An arginine at the end of a helix stands out in this site on acetone carboxylase from Actinomycetes. It offers a binder both a charged tip to pair with and a long stem to lie against.

The target sequence, possibly one domain of the protein: MPACQTRPVSDRESPAICAAKGCRAAAIWAVVWNNPKLHAPDREKVWVACDEHKQPLADHLAVRSFLKRVEPLRAAD

The starting binder, an antibody Fv: VH: QVQLVQSGAEVKKPGSSVKVSCKASGGTFEDIMTHWVRQAPGQGLEWIGRIFDRSSDTNYNQKFKGRATITADKSTSTAYMELSSLRSEDTAVYYCAREDPDLPTYFDYWGQGTLVTVSS VL: QIQLTQSPSSLSASVGDRVTITCSASSSVGPLYWYQQKPGKAPKAWIYYNKFLDSGVPSRFSGSGSGTDYTLTISSLQPEDFATYYCQQLSSSSDTFGGGTKVEIK

In silico complex, binder last:
């Protein structure tokens, strides 16, 4: 096991793939959300998205009042 | 991956009530909403209401407020829709539908439908 | 509150025709969704967020629009496209379907 991985994740590093149905583009955005009727305010769930899909995914969540923020996906070290 | 199985067809008399069940299997059940939609013969889709399964919070189409009651049993992953004071125009196929909590598509999962026939 | 009006309510067309159906909202809406329903079957998710095809939807289908006016287009109608198409809008408290457009193949 490499002890010098740059971040503590369970999976081997690979480009994240956009969460939109059928999309295979690399994700470069994090769409952060929670369901306020189910979750404590500090719980955060993340959908990762490409440029094309970041706004559609965010809009879907916003209509339900689930959206917290959209931010660049942090690059792996 | 998610399957929705509904209770069987029912024949009811006017003035009675019907309770339709919708059992989900597969997938995750956290952050799930269950919707109820009906379709009278030869007609379009009509949204009845929804429930947030975990919290039991509900929203109803105003047309059905007072007659429709949507509930959920989290332990059995089953949602219910009860419609009271039935009339002949309530004859329809009743569908349950669920969103995919992991993907941003709406109403990805539909039950097979339950025919409710209201006749004397 | 928001009403969705689909046009036409039905149409007949030949294989290979371009078919366009519309969905007009009574006021501006956010994401708009489309469903295909064949007789005796539950509806299927077809187009999400105005223009993105759901998994398995043929590329001859497209969606467009914003604000109050939305379209679904089939570029070259095929026999398996015989179905009724419904638009849907979301809100935080309720959802609304359009009245549907029945597409019949000659």
């Amino acid at each position: 096991m490499p002890a010098c991985q740059t971040r503590p994740v369970s999976d081997r590093e690979s480009p994240a793939i956009c969460a939109a149905k059928g999309c295979r583009a690399a994700a470069i955005w994090a769409v952060v959300w929670n369901n306020p009727k189910l979750h404590a305010p500090d719980r955060e769930k993340v959908w990762v998205a490409c440029d094309e899909h970041k706004q559609p995914l965010a809009d879907h969540l916003a209509v339900r009042s689930f959206l917290k923020r959209v931010e660049p996906l942090r690059a792996a070290d | 991956q998610v399957q929705l199985v509904q209770s069987g067809a029912e024949v009811k008399k006017p003035g009675s009530s019907v309770k339709v069940s919708c059992k989900a299997s597969g997938g995750t059940f956290e952050d799930i909403m269950t919707h109820w939609v009906r379709q009278a013969p030869g007609q379009g889709l009509e949204w009845i209401g929804r429930i947030f399964d975990r919290s039991s919070d509900t929203n109803y189409n105003q047309k059905f407020k007072g007659r429709a009651t949507i509930t959920a049993d989290k332990s059995t992953s089953t949602a219910y829709m009860e419609l009271s004071s039935l009339r002949s125009e309530d004859t329809a196929v009743y569908y349950c539908a669920r969103e995919d909590p992991d993907l941003p598509t709406y109403f990805d999962y539909w039950g097979q439908g339950t025919l409710v026939t209201v006749s004397s | 509150q928001i009403q969705l009006t689909q046009s036409p309510s039905s149409l007949s067309a030949s294989v290979g025709d371009r078919v366009t159906i519309t969905c007009s909202a009574s006021s501006s809406v956010g994401p708009l969704y489309w469903y295909q329903q064949k007789p005796g079957k539950a509806p299927k998710a077809w187009i999400y967020y105005n223009k993105f095809l759901d998994s398995g939807v043929p590329s001859r289908f497209s969606g467009s629009g914003s604000g109050t006016d939305y379209t679904l287009t089939i570029s070259s109608l095929q026999p398996e496209d015989f179905a009724t198409y419904y638009c849907q809008q979301l809100s935080s408290s309720s959802d609304t379907f359009g009245g549907g457009t029945k597409v019949e193949i000659k």

Heavy and light chain residues carry the prefixes H: and L:, and target residues have none. Numbering runs sequentially along each chain. Every structure and binding outcome here is a computed prediction, not a measurement.

The arginine is R64, and it starts out in a salt bridge with H:E99. Each trial makes one or more swaps in the baseline, the best design so far.

## Trial 1

Q: What does H:T105V, in CDR-H3, do to the starting design?

A: Predicted binding stays about the same. Threonine rests against K21, while valine, with a methyl in place of the hydroxyl, only grazes H60. Neither the hydroxyl nor the K21 contact seems to count for much. The baseline stands.

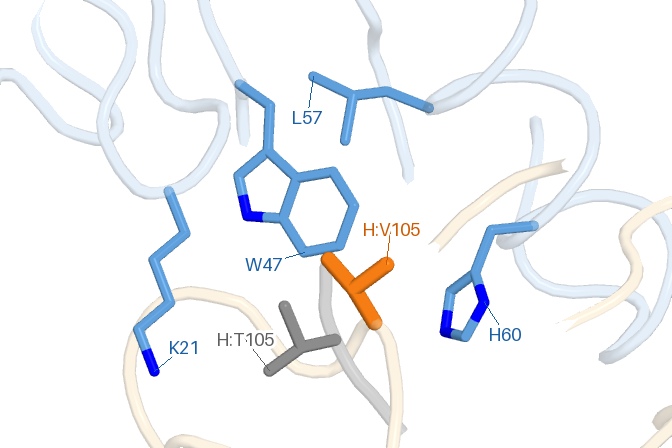
H:T105V, with the old side chain gray, the new one orange, and target residues K21, W47, L57 and H60 blue. Only one of the repeated predictions is pictured each time, with dashes for its possible hydrogen bonds; a bond that most other predictions lack is treated as absent in the text.

## Trial 2

Q: What follows from L:Y49S and L:F52N in CDR-L2, together with L:S91L in CDR-L3?

A: A predicted loss, so the swaps are dropped. In the baseline, L:Y49 lies against P56 and hydrogen-bonds to D59, L:F52 covers E52, H53 and P56, and L:S91 brushes V63. The variant cannot be placed reliably, so its contacts are unknown. Stripping aromatic rings from the helix is a plausible cause, but no swap is isolated.

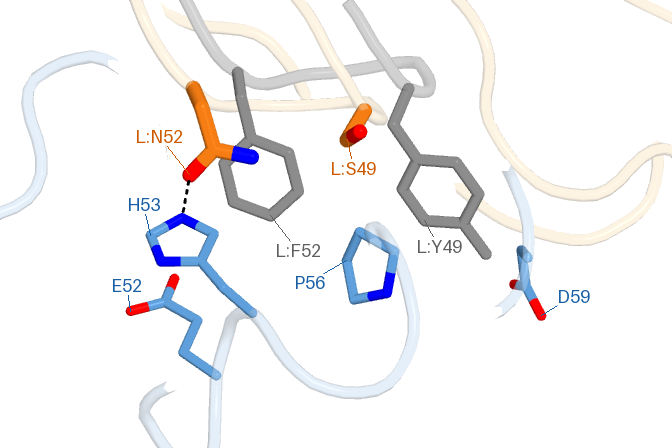
L:Y49S and L:F52N beside target residues E52, H53, P56 and D59.

## Trial 3

Q: How does L:P31V, in CDR-L1, fare?

A: The modelled interaction gets stronger, and this becomes the baseline. Proline touches D59, H60 and V63, while valine keeps only D59 and V63. Its branched, nonpolar side chain may fit better beside V63, but the contacts alone do not explain the gain.

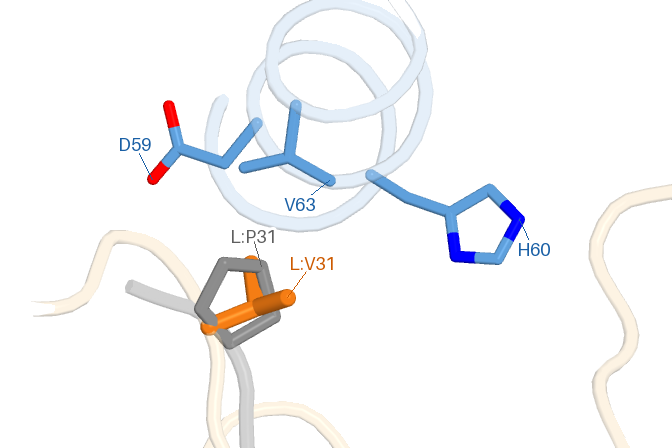
L:P31V with target residues D59, H60 and V63.

## Trial 4

Q: What happens when L:S91G removes a side chain from CDR-L3?

A: The prediction hardly moves, and serine stays. Both residues only skim V63 and R64, which suggests that the hydroxyl adds little. Elsewhere, H:M33 loses touch with F66 at no evident cost.

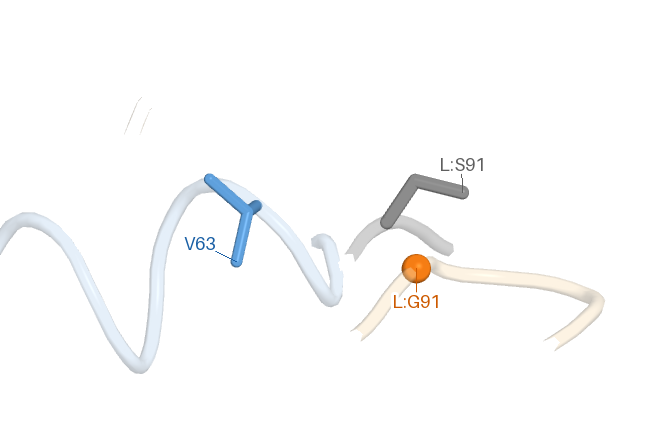
L:S91G near target residue V63.

## Trial 5

Q: What is the effect of H:P101F, in CDR-H3?

A: A large predicted gain, and a new baseline. Proline scarcely reaches W33. Phenylalanine settles among W33, W47, L61, R64 and F66, and its backbone hydrogen-bonds to W47. The ring probably fills a largely hydrophobic pocket, and replacing proline also supplies a backbone NH that can donate a bond.

Around it, H:E99 gains a hydrogen bond to H60 and H:D57 a salt bridge with K37, while H:D31 shifts from L38 to W33.

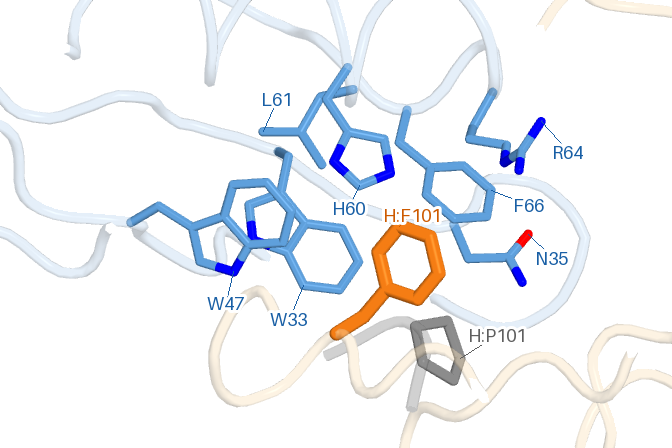
H:P101F among target residues W33, N35, W47, H60, L61, R64 and F66.

## Trial 6

Q: How does the design respond to L:F52Q, in CDR-L2?

A: It is a poorer predicted binder, so phenylalanine stays. Glutamine hydrogen-bonds to H53 but gives up the ring's spread across E52, H53 and P56. Broad coverage appears to be worth more here than a polar bond, even though part of this surface is polar.

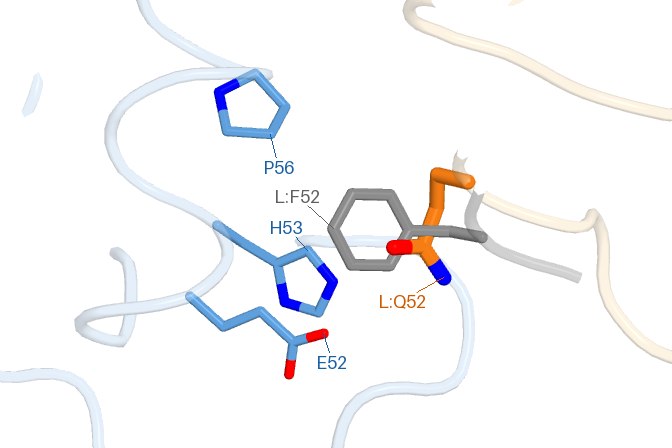
L:F52Q beside target residues E52, H53 and P56.

## Trial 7

Q: What comes of H:T105S, in CDR-H3?

A: Modelled binding is essentially unchanged, and the swap is not kept. In this baseline threonine has no consistent target contact, and serine merely brushes H60. Together with the valine result, this suggests that the position accepts various small side chains.

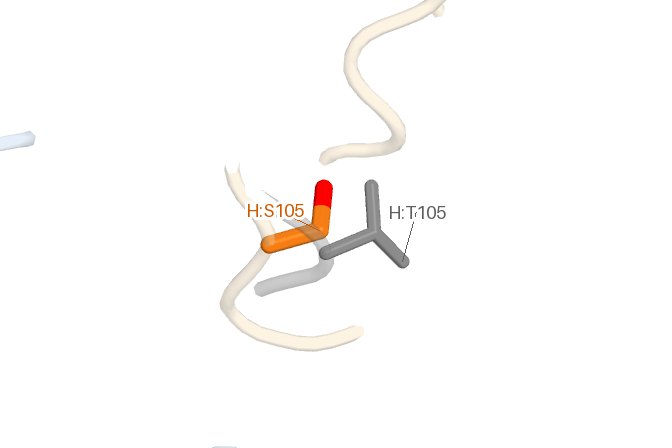
H:T105S, with no target residue close enough to be drawn.

## Trial 8

Q: What do L:Y48G in the framework and L:L90F and L:S91R in CDR-L3 do together?

A: The modelled interaction gets weaker, and the baseline holds. Glycine loses the tyrosine's hydrogen bond to the K21 backbone. L:F90 lies against R64 as leucine does, and L:R91 only grazes V63. The missing bond may be responsible, or the added positive charge near R64, but this trial cannot separate the swaps.

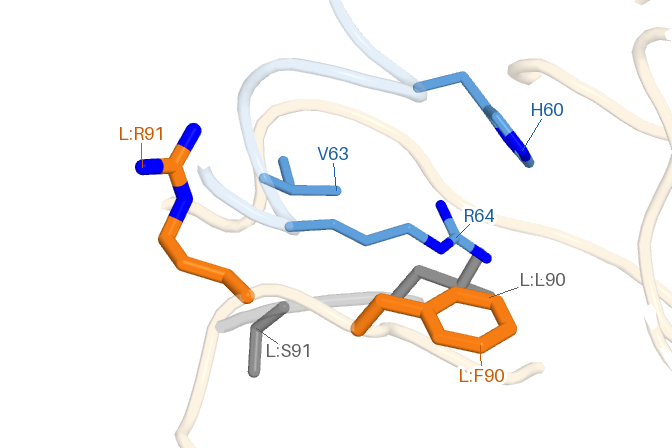
L:L90F and L:S91R with target residues H60, V63 and R64.

## Trial 9

Q: Where do H:D31S in CDR-H1, H:F101V in CDR-H3 and L:S92D in CDR-L3 lead?

A: To a large predicted loss, and none is kept. H:S31 lacks the aspartate's salt bridge with K45 and its contact with W33. H:V101 only skims the pocket that phenylalanine occupies, and its backbone no longer bonds to W47. L:D92 adds a backbone hydrogen bond with V63 and contact with R64, apparently too little to offset the heavy chain changes.

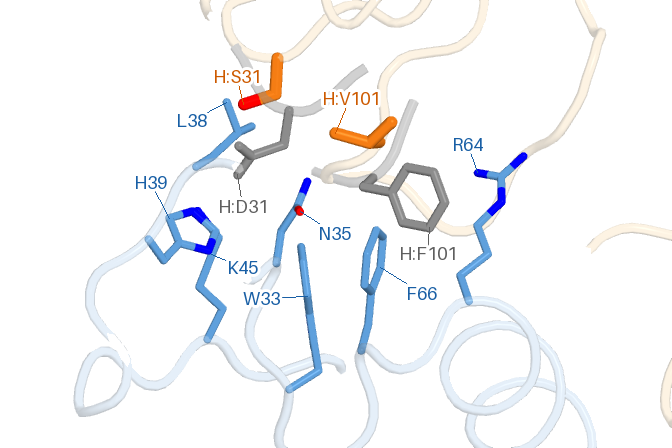
H:F101V and H:D31S with target residues W33, N35, L38, H39, K45, R64 and F66.

## Trial 10

Q: What does H:E99A, in CDR-H3, change?

A: It makes a poorer predicted binder, so glutamate remains. Glutamate forms a salt bridge with R64 and a hydrogen bond to H60, whereas alanine makes no lasting contact. New contacts elsewhere, including H:F52 with R64, do not make up for this. The carboxylate seems valuable as a partner for the arginine and histidine.

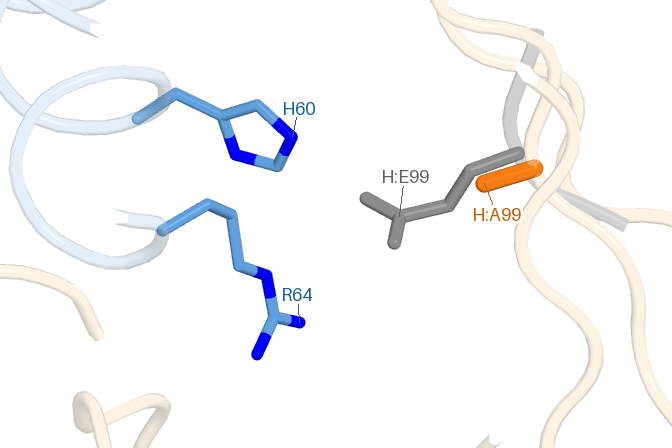
H:E99A with target residues H60 and R64.

## Trial 11

Q: How do H:F52R in CDR-H2, H:F101I in CDR-H3 and L:S92D in CDR-L3 fare as a set?

A: The modelled interaction gets much weaker, and the set is discarded. In the baseline, H:F52 meets N35 and F66, H:F101 occupies its pocket, and L:S92 brushes V63. No dependable arrangement emerges for the variant. Losing the rings beside F66 could explain this, as could bringing arginine to a region that includes K37 and R64.

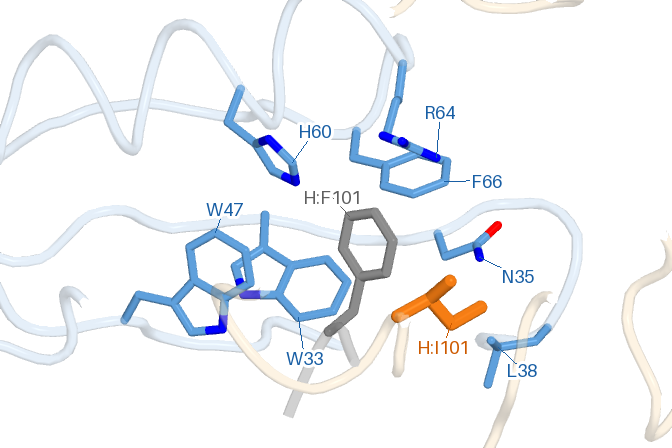
H:F101I among target residues W33, N35, L38, W47, H60, R64 and F66.

## Trial 12

Q: What results from H:L103I, in CDR-H3?

A: Neither a predicted gain nor a loss, so leucine stays. Neither isomer holds a contact with the target here, which probably explains why moving the branch matters so little. A new hydrogen bond from H:Y106 to the K21 backbone brings no clear benefit.

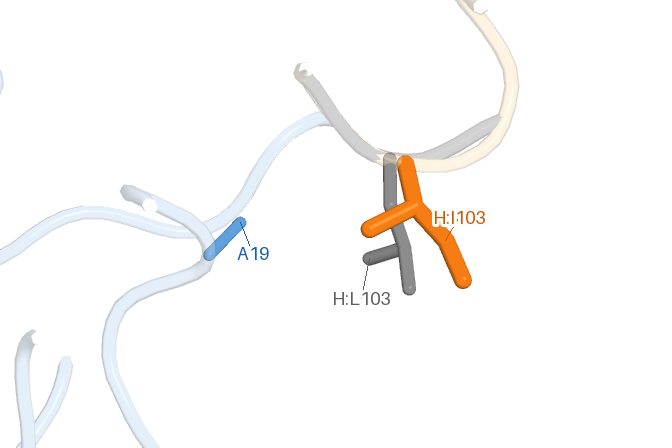
H:L103I near target residue A19.

## Trial 13

Q: What happens with H:F52I and H:R54E in CDR-H2, plus L:G30K in CDR-L1?

A: The result is a better predicted binder, and all three enter the baseline. H:I52 leans on K37 instead of the ring's partners, N35 and F66. H:E54 keeps the arginine's contact with L38, and L:K30 lies against D59, which glycine scarcely reaches.

Charge matching may help, since glutamate sits by a loop bearing K37 and lysine meets an acidic residue. Neither forms a salt bridge, however, and no single swap can take the credit.

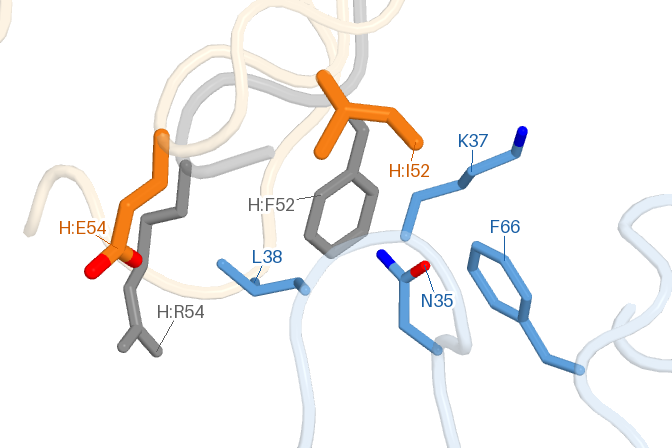
H:F52I and H:R54E with target residues N35, K37, L38 and F66.

## Trial 14

Q: How does H:P104G, in CDR-H3, affect the design?

A: Predicted binding holds level, and proline is retained. Proline sits against A19, A20 and L57, while glycine just grazes W47, and L:Y33 loses its hydrogen bond to H60. The contacts do not explain why so little changes.

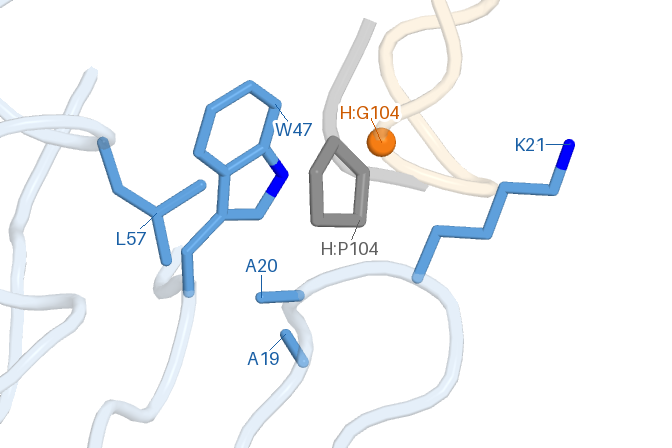
H:P104G with target residues A19, A20, K21, W47 and L57.

## Trial 15

Q: What is the combined effect of H:S55T in CDR-H2, H:F101L in CDR-H3 and L:V31S in CDR-L1?

A: A predicted loss, which leaves the baseline in place. H:T55 trades a hydrogen bond to the K37 backbone for contact with L38. H:L101 keeps W33, W47, F66 and the backbone bond, but falls short of L61 and R64. L:S31 lets go of D59 and V63. Each swap gives something up, so any of them may contribute.

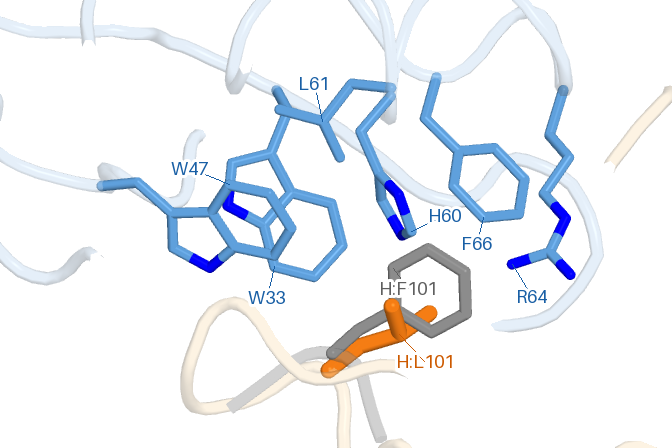
H:F101L among target residues W33, W47, H60, L61, R64 and F66.

## Trial 16

Q: What does H:S56G, in CDR-H2, bring?

A: No real change in the modelled interaction, so the swap is left out. Neither residue engages the target consistently, so there is probably little to lose. Elsewhere, H:P104 shifts from A20 to W47, and H:T105 leaves W47.

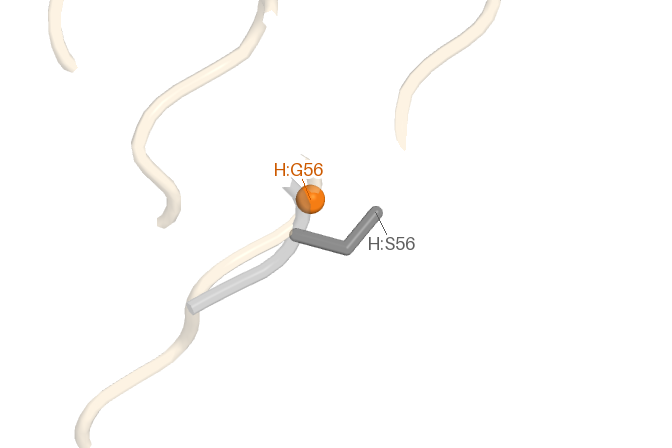
H:S56G, with no target residue near enough to be shown.

## What the target wants

The best design carries L:P31V, H:P101F, H:F52I, H:R54E and L:G30K. It is a far better predicted binder than the start, and its interface is modelled with confidence.

Its sequence: VH: QVQLVQSGAEVKKPGSSVKVSCKASGGTFEDIMTHWVRQAPGQGLEWIGRIIDESSDTNYNQKFKGRATITADKSTSTAYMELSSLRSEDTAVYYCAREDFDLPTYFDYWGQGTLVTVSS VL: QIQLTQSPSSLSASVGDRVTITCSASSSVKVLYWYQQKPGKAPKAWIYYNKFLDSGVPSRFSGSGSGTDYTLTISSLQPEDFATYYCQQLSSSSDTFGGGTKVEIK

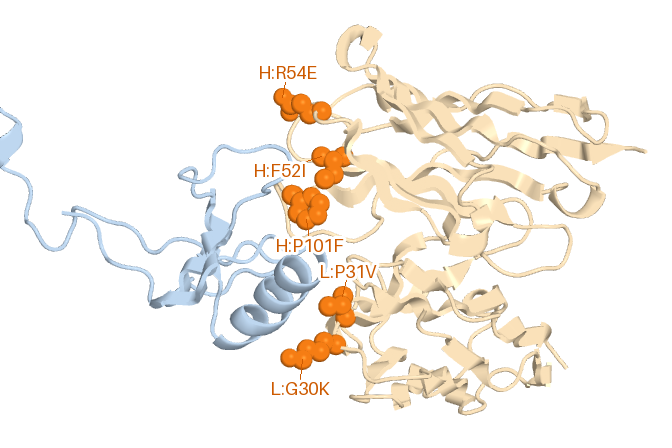
The whole final complex, with the target pale blue, the binder pale orange, and side chains that differ from the start as orange spheres.

Above all, the predictions favor phenylalanine at H:101, reaching among W33, W47, L61, R64 and F66 with a backbone bond to W47. Designs with valine, isoleucine or leucine there all show predicted losses, though each carries other swaps too. Single swaps also support glutamate at H:99 for R64 and H60, an aromatic ring at L:52 over E52, H53 and P56, and valine at L:31 beside D59 and V63.

Isoleucine at H:52, glutamate at H:54 and lysine at L:30 are favored as a group. With less certainty, the predictions support keeping H:D31 for K45, L:Y48 for the K21 backbone and L:Y49 for P56 and D59. The modest swaps tried at H:56, H:103, H:104, H:105 and L:91 make little difference.

The changes to avoid are shrinking the side chain in the pocket, removing the carboxylate at H:99, and trading the light chain's aromatic cover of the helix for polar side chains.